Side-chain recognition between a minibinder and Salinibacter FliJ

A leucine stands among charged and polar neighbours on a helix of the flagellar protein FliJ from Salinibacter, offering a nonpolar foothold to a 92-residue minibinder. All structures and binding outcomes described here are computed predictions, not measurements.

Target sequence: MPGKKFRFSLQKVLELRQHETEKARQALADAERALEQKEDALEQAEGHLAECRRRVDEARRQDPARIQQADAFRQEARQTVEETRNAVEACRERVEQARAELRERRRAEEALEELRSQERDQHDREQKKASEAFFDEQATLRHDRTDEALSLL

Starting binder: SDKRALTSFVIQLHEATEAQVPDIVRRLSDTLRSTMSRTDNADVRDAIRATFDAIRAVQAGDTPFQEAVRELIDAIEKAIKALYRQQEAEEQ

Predicted structure:
Amino acid sequence: MPGKKFRFSLQKVLELRQHETEKARQALADAERALEQKEDALEQAEGHLAECRRRVDEARRQDPARIQQADAFRQEARQTVEETRNAVEACRERVEQARAELRERRRAEEALEELRSQERDQHDREQKKASEAFFDEQATLRHDRTDEALSLL
Amino acid sequence: SDKRALTSFVIQLHEATEAQVPDIVRRLSDTLRSTMSRTDNADVRDAIRATFDAIRAVQAGDTPFQEAVRELIDAIEKAIKALYRQQEAEEQ
């Protein structure tokens, strides 16, 4: 009786590629989280710089003796914005690298899924042929038995 | 069958240490030559040629070893797919 179960010959390799894809998804999620954190830090640094600019303007109008101190704080805030902008760009580059890696891992996984589909299709065709041969043999055996009975008289 | 032999080489390459790869590649090359001699299918022949190119890349050592072996495995898988497509076409 036909009925052999399908077993993918490269199942262990497919499972490895599935693990690699999941690792790449996690790496992308981690990179996106890091980017979001740096973008939030940049927004805070820009807000602080805007405050420092306002204090320089106020000192110019009201208290010239404080201009140098206020400008020193503004320069420090400007440097913080620049450093944070550089960190955001580095994080953006890491996100793009993680996206490229995920695309590559998904492509490799999908290629192996396609191969599994082809192997399953061949298995199914072989099972269909075996089933047809089995039933054809049963029909032949039944016919021969009938002819033998008639030939006995 | 050729598909089963190539599948076995994929498994062997996944499990291989660097020291084991030269013998696997030698046996793979013999199988590929035999398969090439038995087919006129352009798709299969092209996939086998690409697999020989990947073998040469592993042997040359100009590419990082694990990257070169990964590319070789991918090429063998494409050859297996081409053999399935050839068989499917012949059954029609």

That leucine, L115, meets I80, K81 and Y84 of the binder's fourth helix, while the binder's first helix lies against target L10 and V13. Each mutant is made from, and compared with, the incumbent, the best design so far.

In the H14Y, Y84A mutant, the binder's predicted hold on the target is far weaker. In the starting design, H14 rests on target V13, while Y84 lies along target L115, Q118, E119 and Q122 and hydrogen-bonds to E119. The mutant has no reliable placement. Losing the broad ring at 84 is a plausible cause, but the two changes cannot be separated.

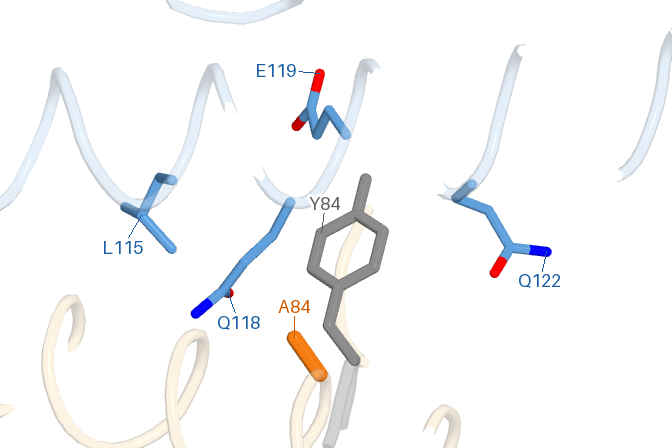
Y84A beside target L115, Q118, E119 and Q122, with the old side chain gray, the new one orange and target residues blue. Only one of the repeated predictions is pictured each time, with dashes for its possible hydrogen bonds; the description keeps to bonds found in a majority of the models.

In simulations of the complex, the E77S mutant binds far less favorably than the incumbent. E77, on the fourth helix, forms a salt bridge with target R17, and with serine there the binder's position becomes uncertain. A short polar side chain probably replaces neither the charge nor the bulk of glutamate.

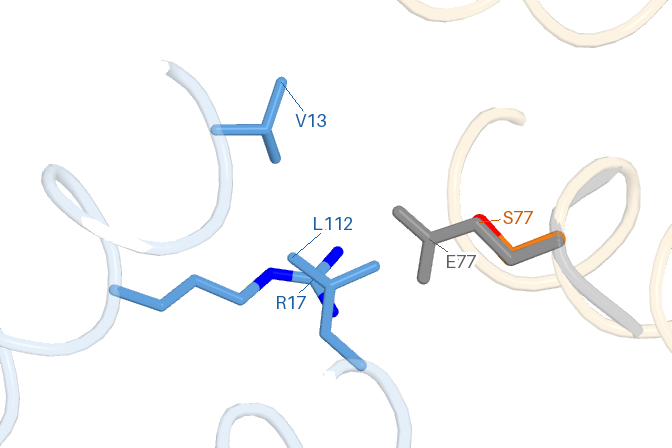
E77S, laid onto the earlier pose, near target V13, R17 and L112.

Predicted affinity for K81V with E88R improves on the incumbent, and both changes are carried forward. Valine gives up the lysine's salt bridge to target E114 and hydrogen bond to the A111 backbone, but sits against E114 and L115. Where E88 only grazes target R125, arginine pairs with target D121, despite the positive R125 nearby. Elsewhere, binder R85 gains a salt bridge to target E114, and binder E15 loses one to target K12. Either change could account for the gain.

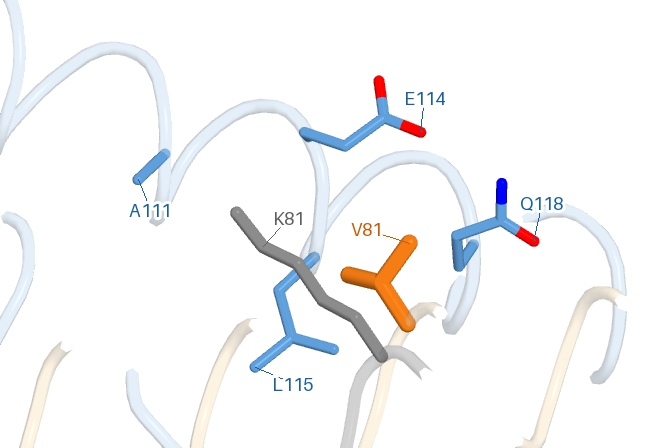
K81V beside target A111, E114, L115 and Q118.

With T7Y and V10F together, the modelled hold is far weaker. Both original residues, on the first helix, touch L10 in a target loop. No dependable complex emerges for the mutant, so crowding by one or both rings is only an inference.

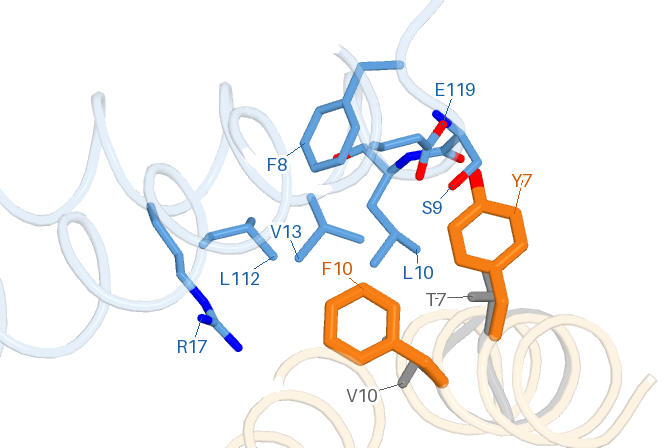
T7Y and V10F, laid onto the earlier pose, near target F8, S9, L10 and V13.

The Y84S mutant is computed to bind less favorably than the incumbent. Tyrosine covers target L115, Q118 and Q122, whereas serine only hydrogen-bonds to Q118, and binder Q87 loses its bond to target Q122. The new polar link apparently cannot replace the surface buried by the ring.

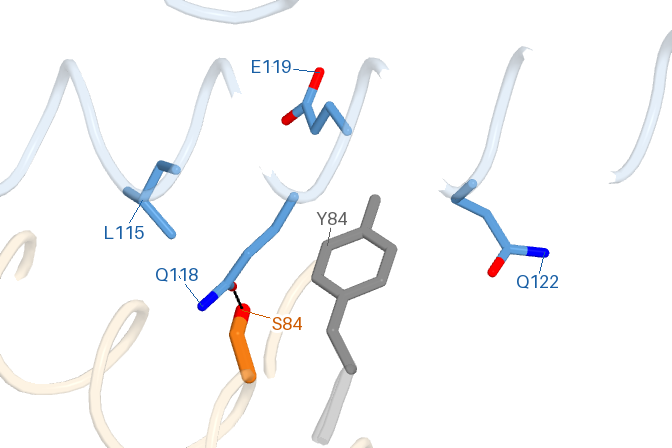
Y84S beside target L115, Q118, E119 and Q122.

For V10L, predicted affinity declines. The binder's valine contacts target L10, but the longer leucine meets target L16 instead, and binder E77 parts from target L112. This suggests that extra length here shifts the seating of the binder.

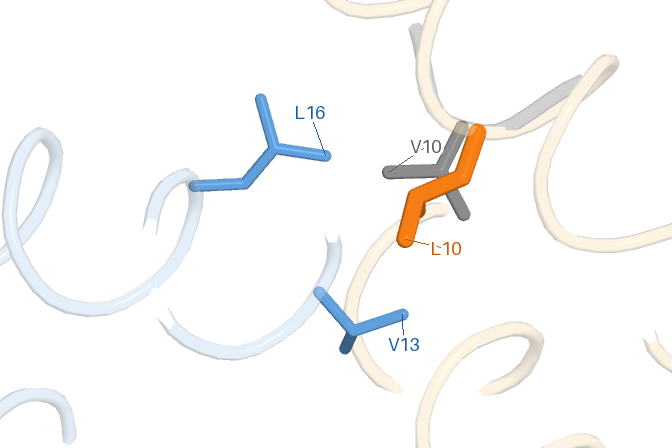
V10L near target V13 and L16, with the old binder laid onto the new pose.

In the R85T mutant, the expected hold is about the same, and the incumbent stays. Threonine loses the salt bridge to target E114 and finds no lasting partner. That ion pair seems to add little, as is common where water competes for the charges.

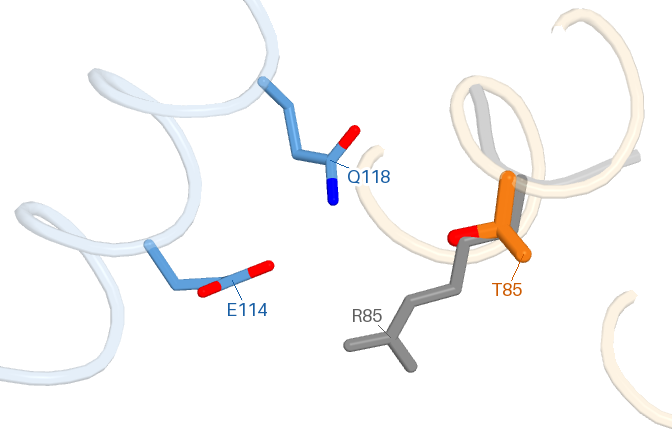
R85T beside target E114 and Q118.

In the modelled complex, the K78R mutant binds more favorably and becomes the incumbent. The lysine, on the fourth helix, has no steady partner, while arginine approaches target R107, another positive residue. Binder R70 comes to rest on target R17, and binder E77 loses its salt bridge to that residue. Arginines can stack despite their charge, but these contacts do not clearly explain the gain.

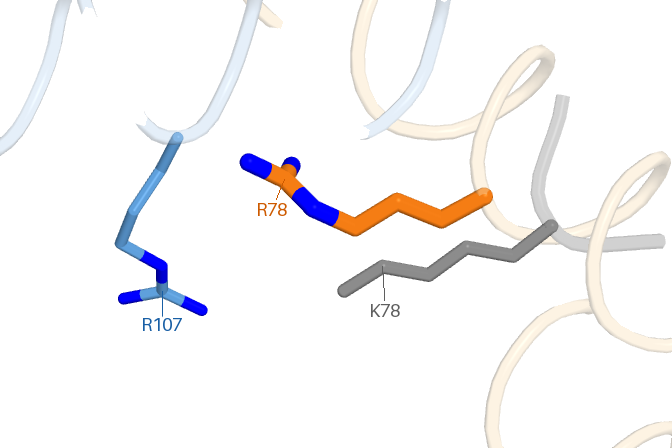
K78R beside target R107.

Computed affinity rises with E77V, and the change is kept. The glutamate, now without its salt bridge, lies against target L112 and L115. Valine settles on target A111 and L112, and binder Y84 gains contact with target E119. A compact hydrocarbon probably suits this nonpolar patch better than an unpaired carboxylate, while supplying packing that serine lacks.

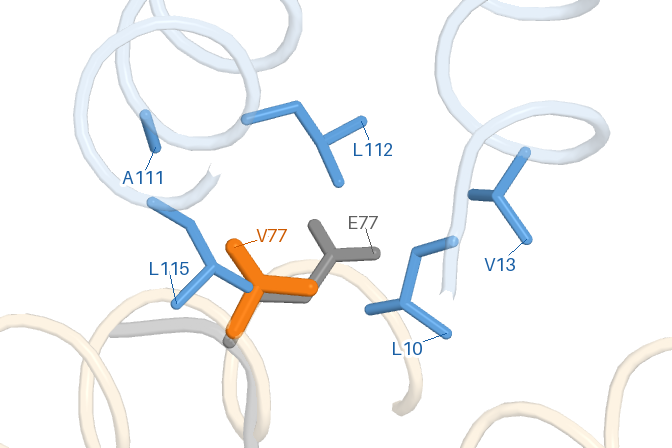
E77V among target V13, A111, L112 and L115.

In the T7V, R88E mutant, the predicted hold is essentially unchanged, and neither change is kept. Valine touches target L10 as threonine does. R88 by now hydrogen-bonds to target Q118 and Q122 and leans on R125, whereas glutamate merely brushes Q118. Binder E91 also loses its salt bridge to target R125. Either these polar contacts matter little or the two changes offset each other.

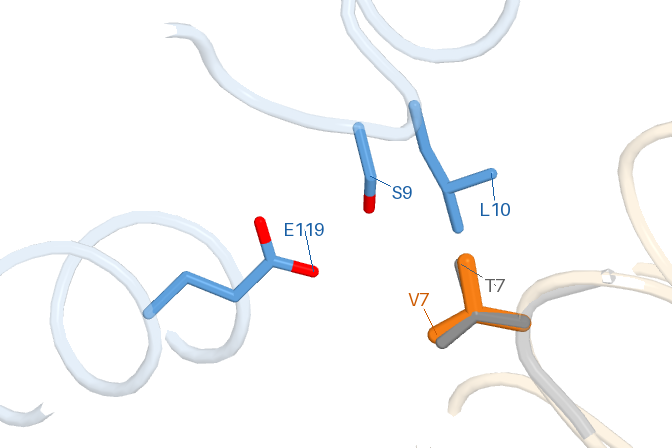
T7V near target S9, L10 and E119.

In simulations, the V77F mutant binds far less favorably than the incumbent. Phenylalanine retains target L112 but leaves A111 and reaches V13, while binder R70 comes against target R105. The ring is probably too large for the space that valine fills, so size appears to matter here as well as nonpolar character.

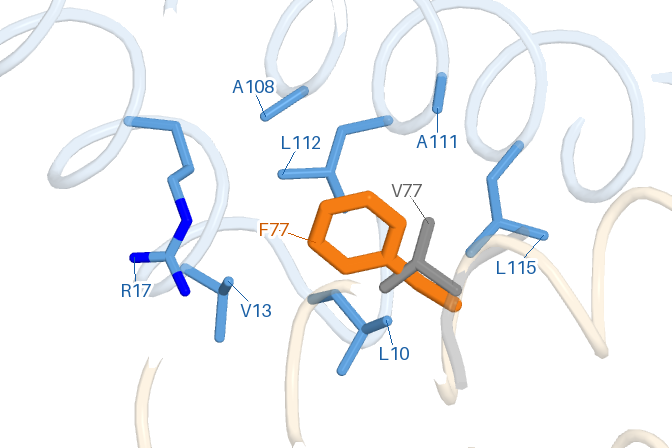
V77F among target V13, A108, A111, L112 and L115.

Predicted affinity for R78V shows no real departure from the incumbent, which stands. Arginine lies against target R107, while valine scarcely reaches target A111. The R107 contact therefore seems dispensable, and the earlier gain may owe more to removing lysine than to adding arginine.

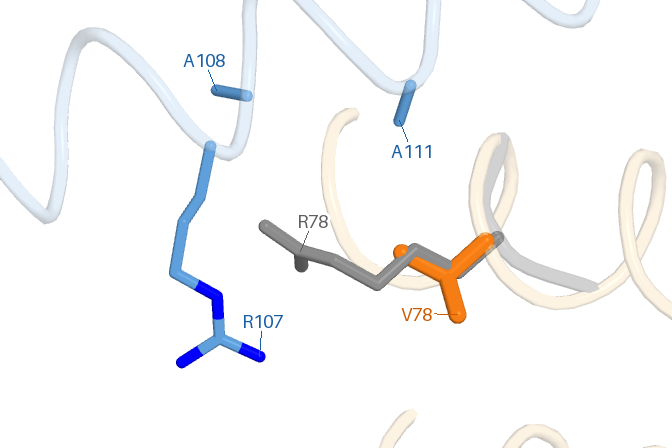
R78V beside target R107, A108 and A111.

With T63A and V81L, the modelled hold is much the same, and the incumbent remains. Binder position 63, in a loop, makes no lasting target contact with either side chain. Leucine at 81 keeps target E114 and L115 and adds A111, while binder Y84 loses touch with target E119. Position 81 appears to have room for a somewhat larger aliphatic group.

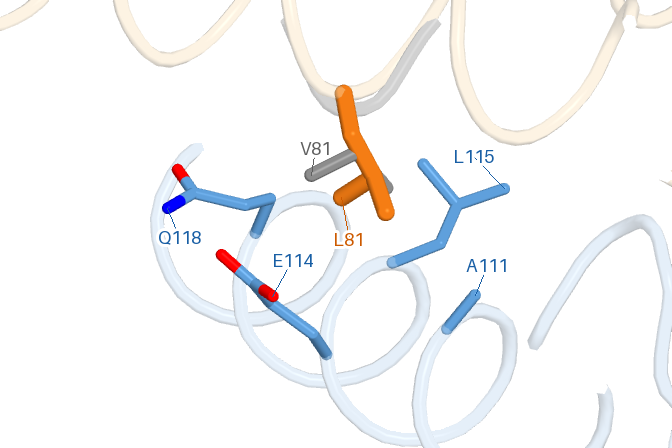
V81L beside target A111, E114, L115 and Q118.

The R70L, R88Q mutant is computed to bind less favorably. Leucine at 70, on the fourth helix, preserves a backbone hydrogen bond to target R17 but loses the packing against it and a salt bridge to target E20. Glutamine at 88 keeps only the bond to target Q118, and binder E91 parts from target R125. Since R88 is replaced without net cost in an earlier pair, R70L is the likelier cause, though no mutant isolates it.

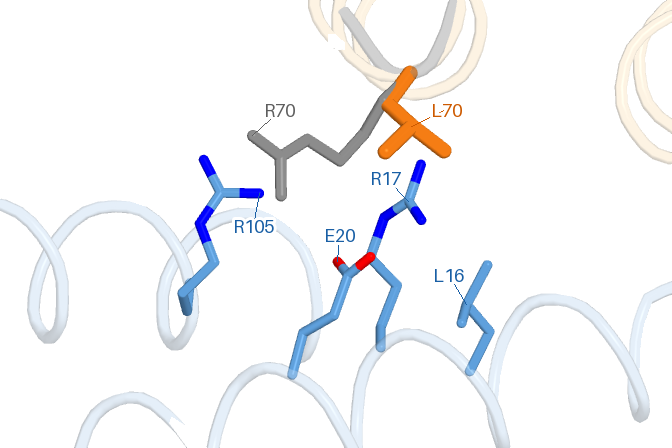
R70L near target L16, R17, E20 and R105.

For I80W, predicted affinity falls steeply. Isoleucine rests on target L115. Tryptophan touches both L115 and Q118, but binder V81 and Y84 lose their own contact with L115. The large indole seems to push its neighbours off the leucine they share.

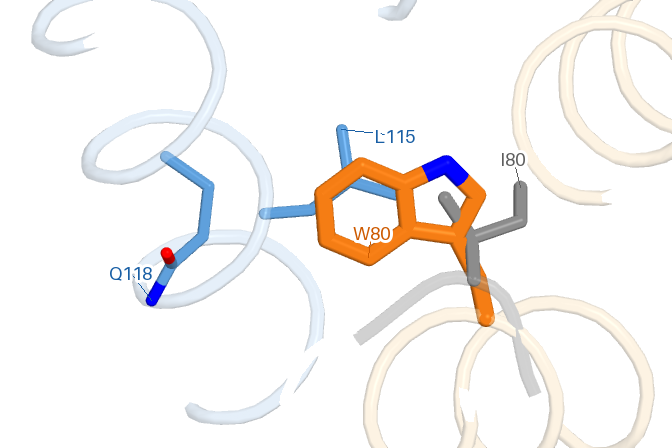
I80W beside target L115 and Q118.

The best design of the series carries E77V, K78R, K81V and E88R, and is predicted to bind far better than the start.

Final binder: SDKRALTSFVIQLHEATEAQVPDIVRRLSDTLRSTMSRTDNADVRDAIRATFDAIRAVQAGDTPFQEAVRELIDAIVRAIVALYRQQRAEEQ

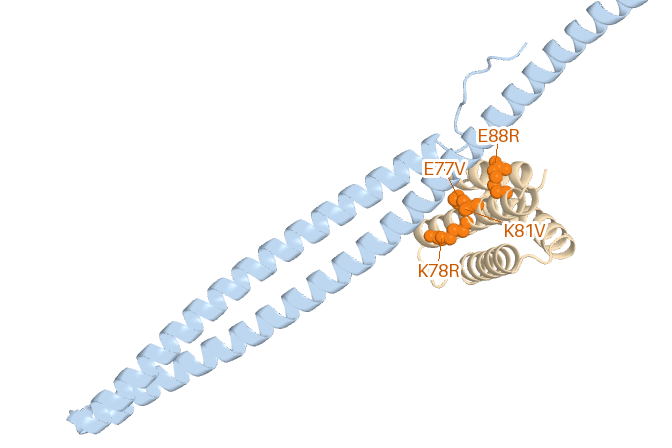
The whole final complex, with the target pale blue, the binder pale orange and side chains that differ from the start as orange spheres.

The predictions favor a binder whose fourth helix lays a closely fitted nonpolar ridge over target A111, L112 and L115. That means valine at 77, isoleucine at 80, valine or leucine at 81, and tyrosine at 84 extending toward target Q118 and Q122. On the first helix, they favor modest side chains at 7 and 10, which join binder I11 around target L10, while binder H14 meets target V13.

Around this core, binder R70 and D74 engage target E20 and R17, and the arginine seems worth retaining. Binder positions 78, 85 and 88 appear more permissive, although arginine fares better than lysine at 78. The predictions disfavor serine at 77 or 84, a longer side chain at 10, and large aromatic rings at 77 or 80.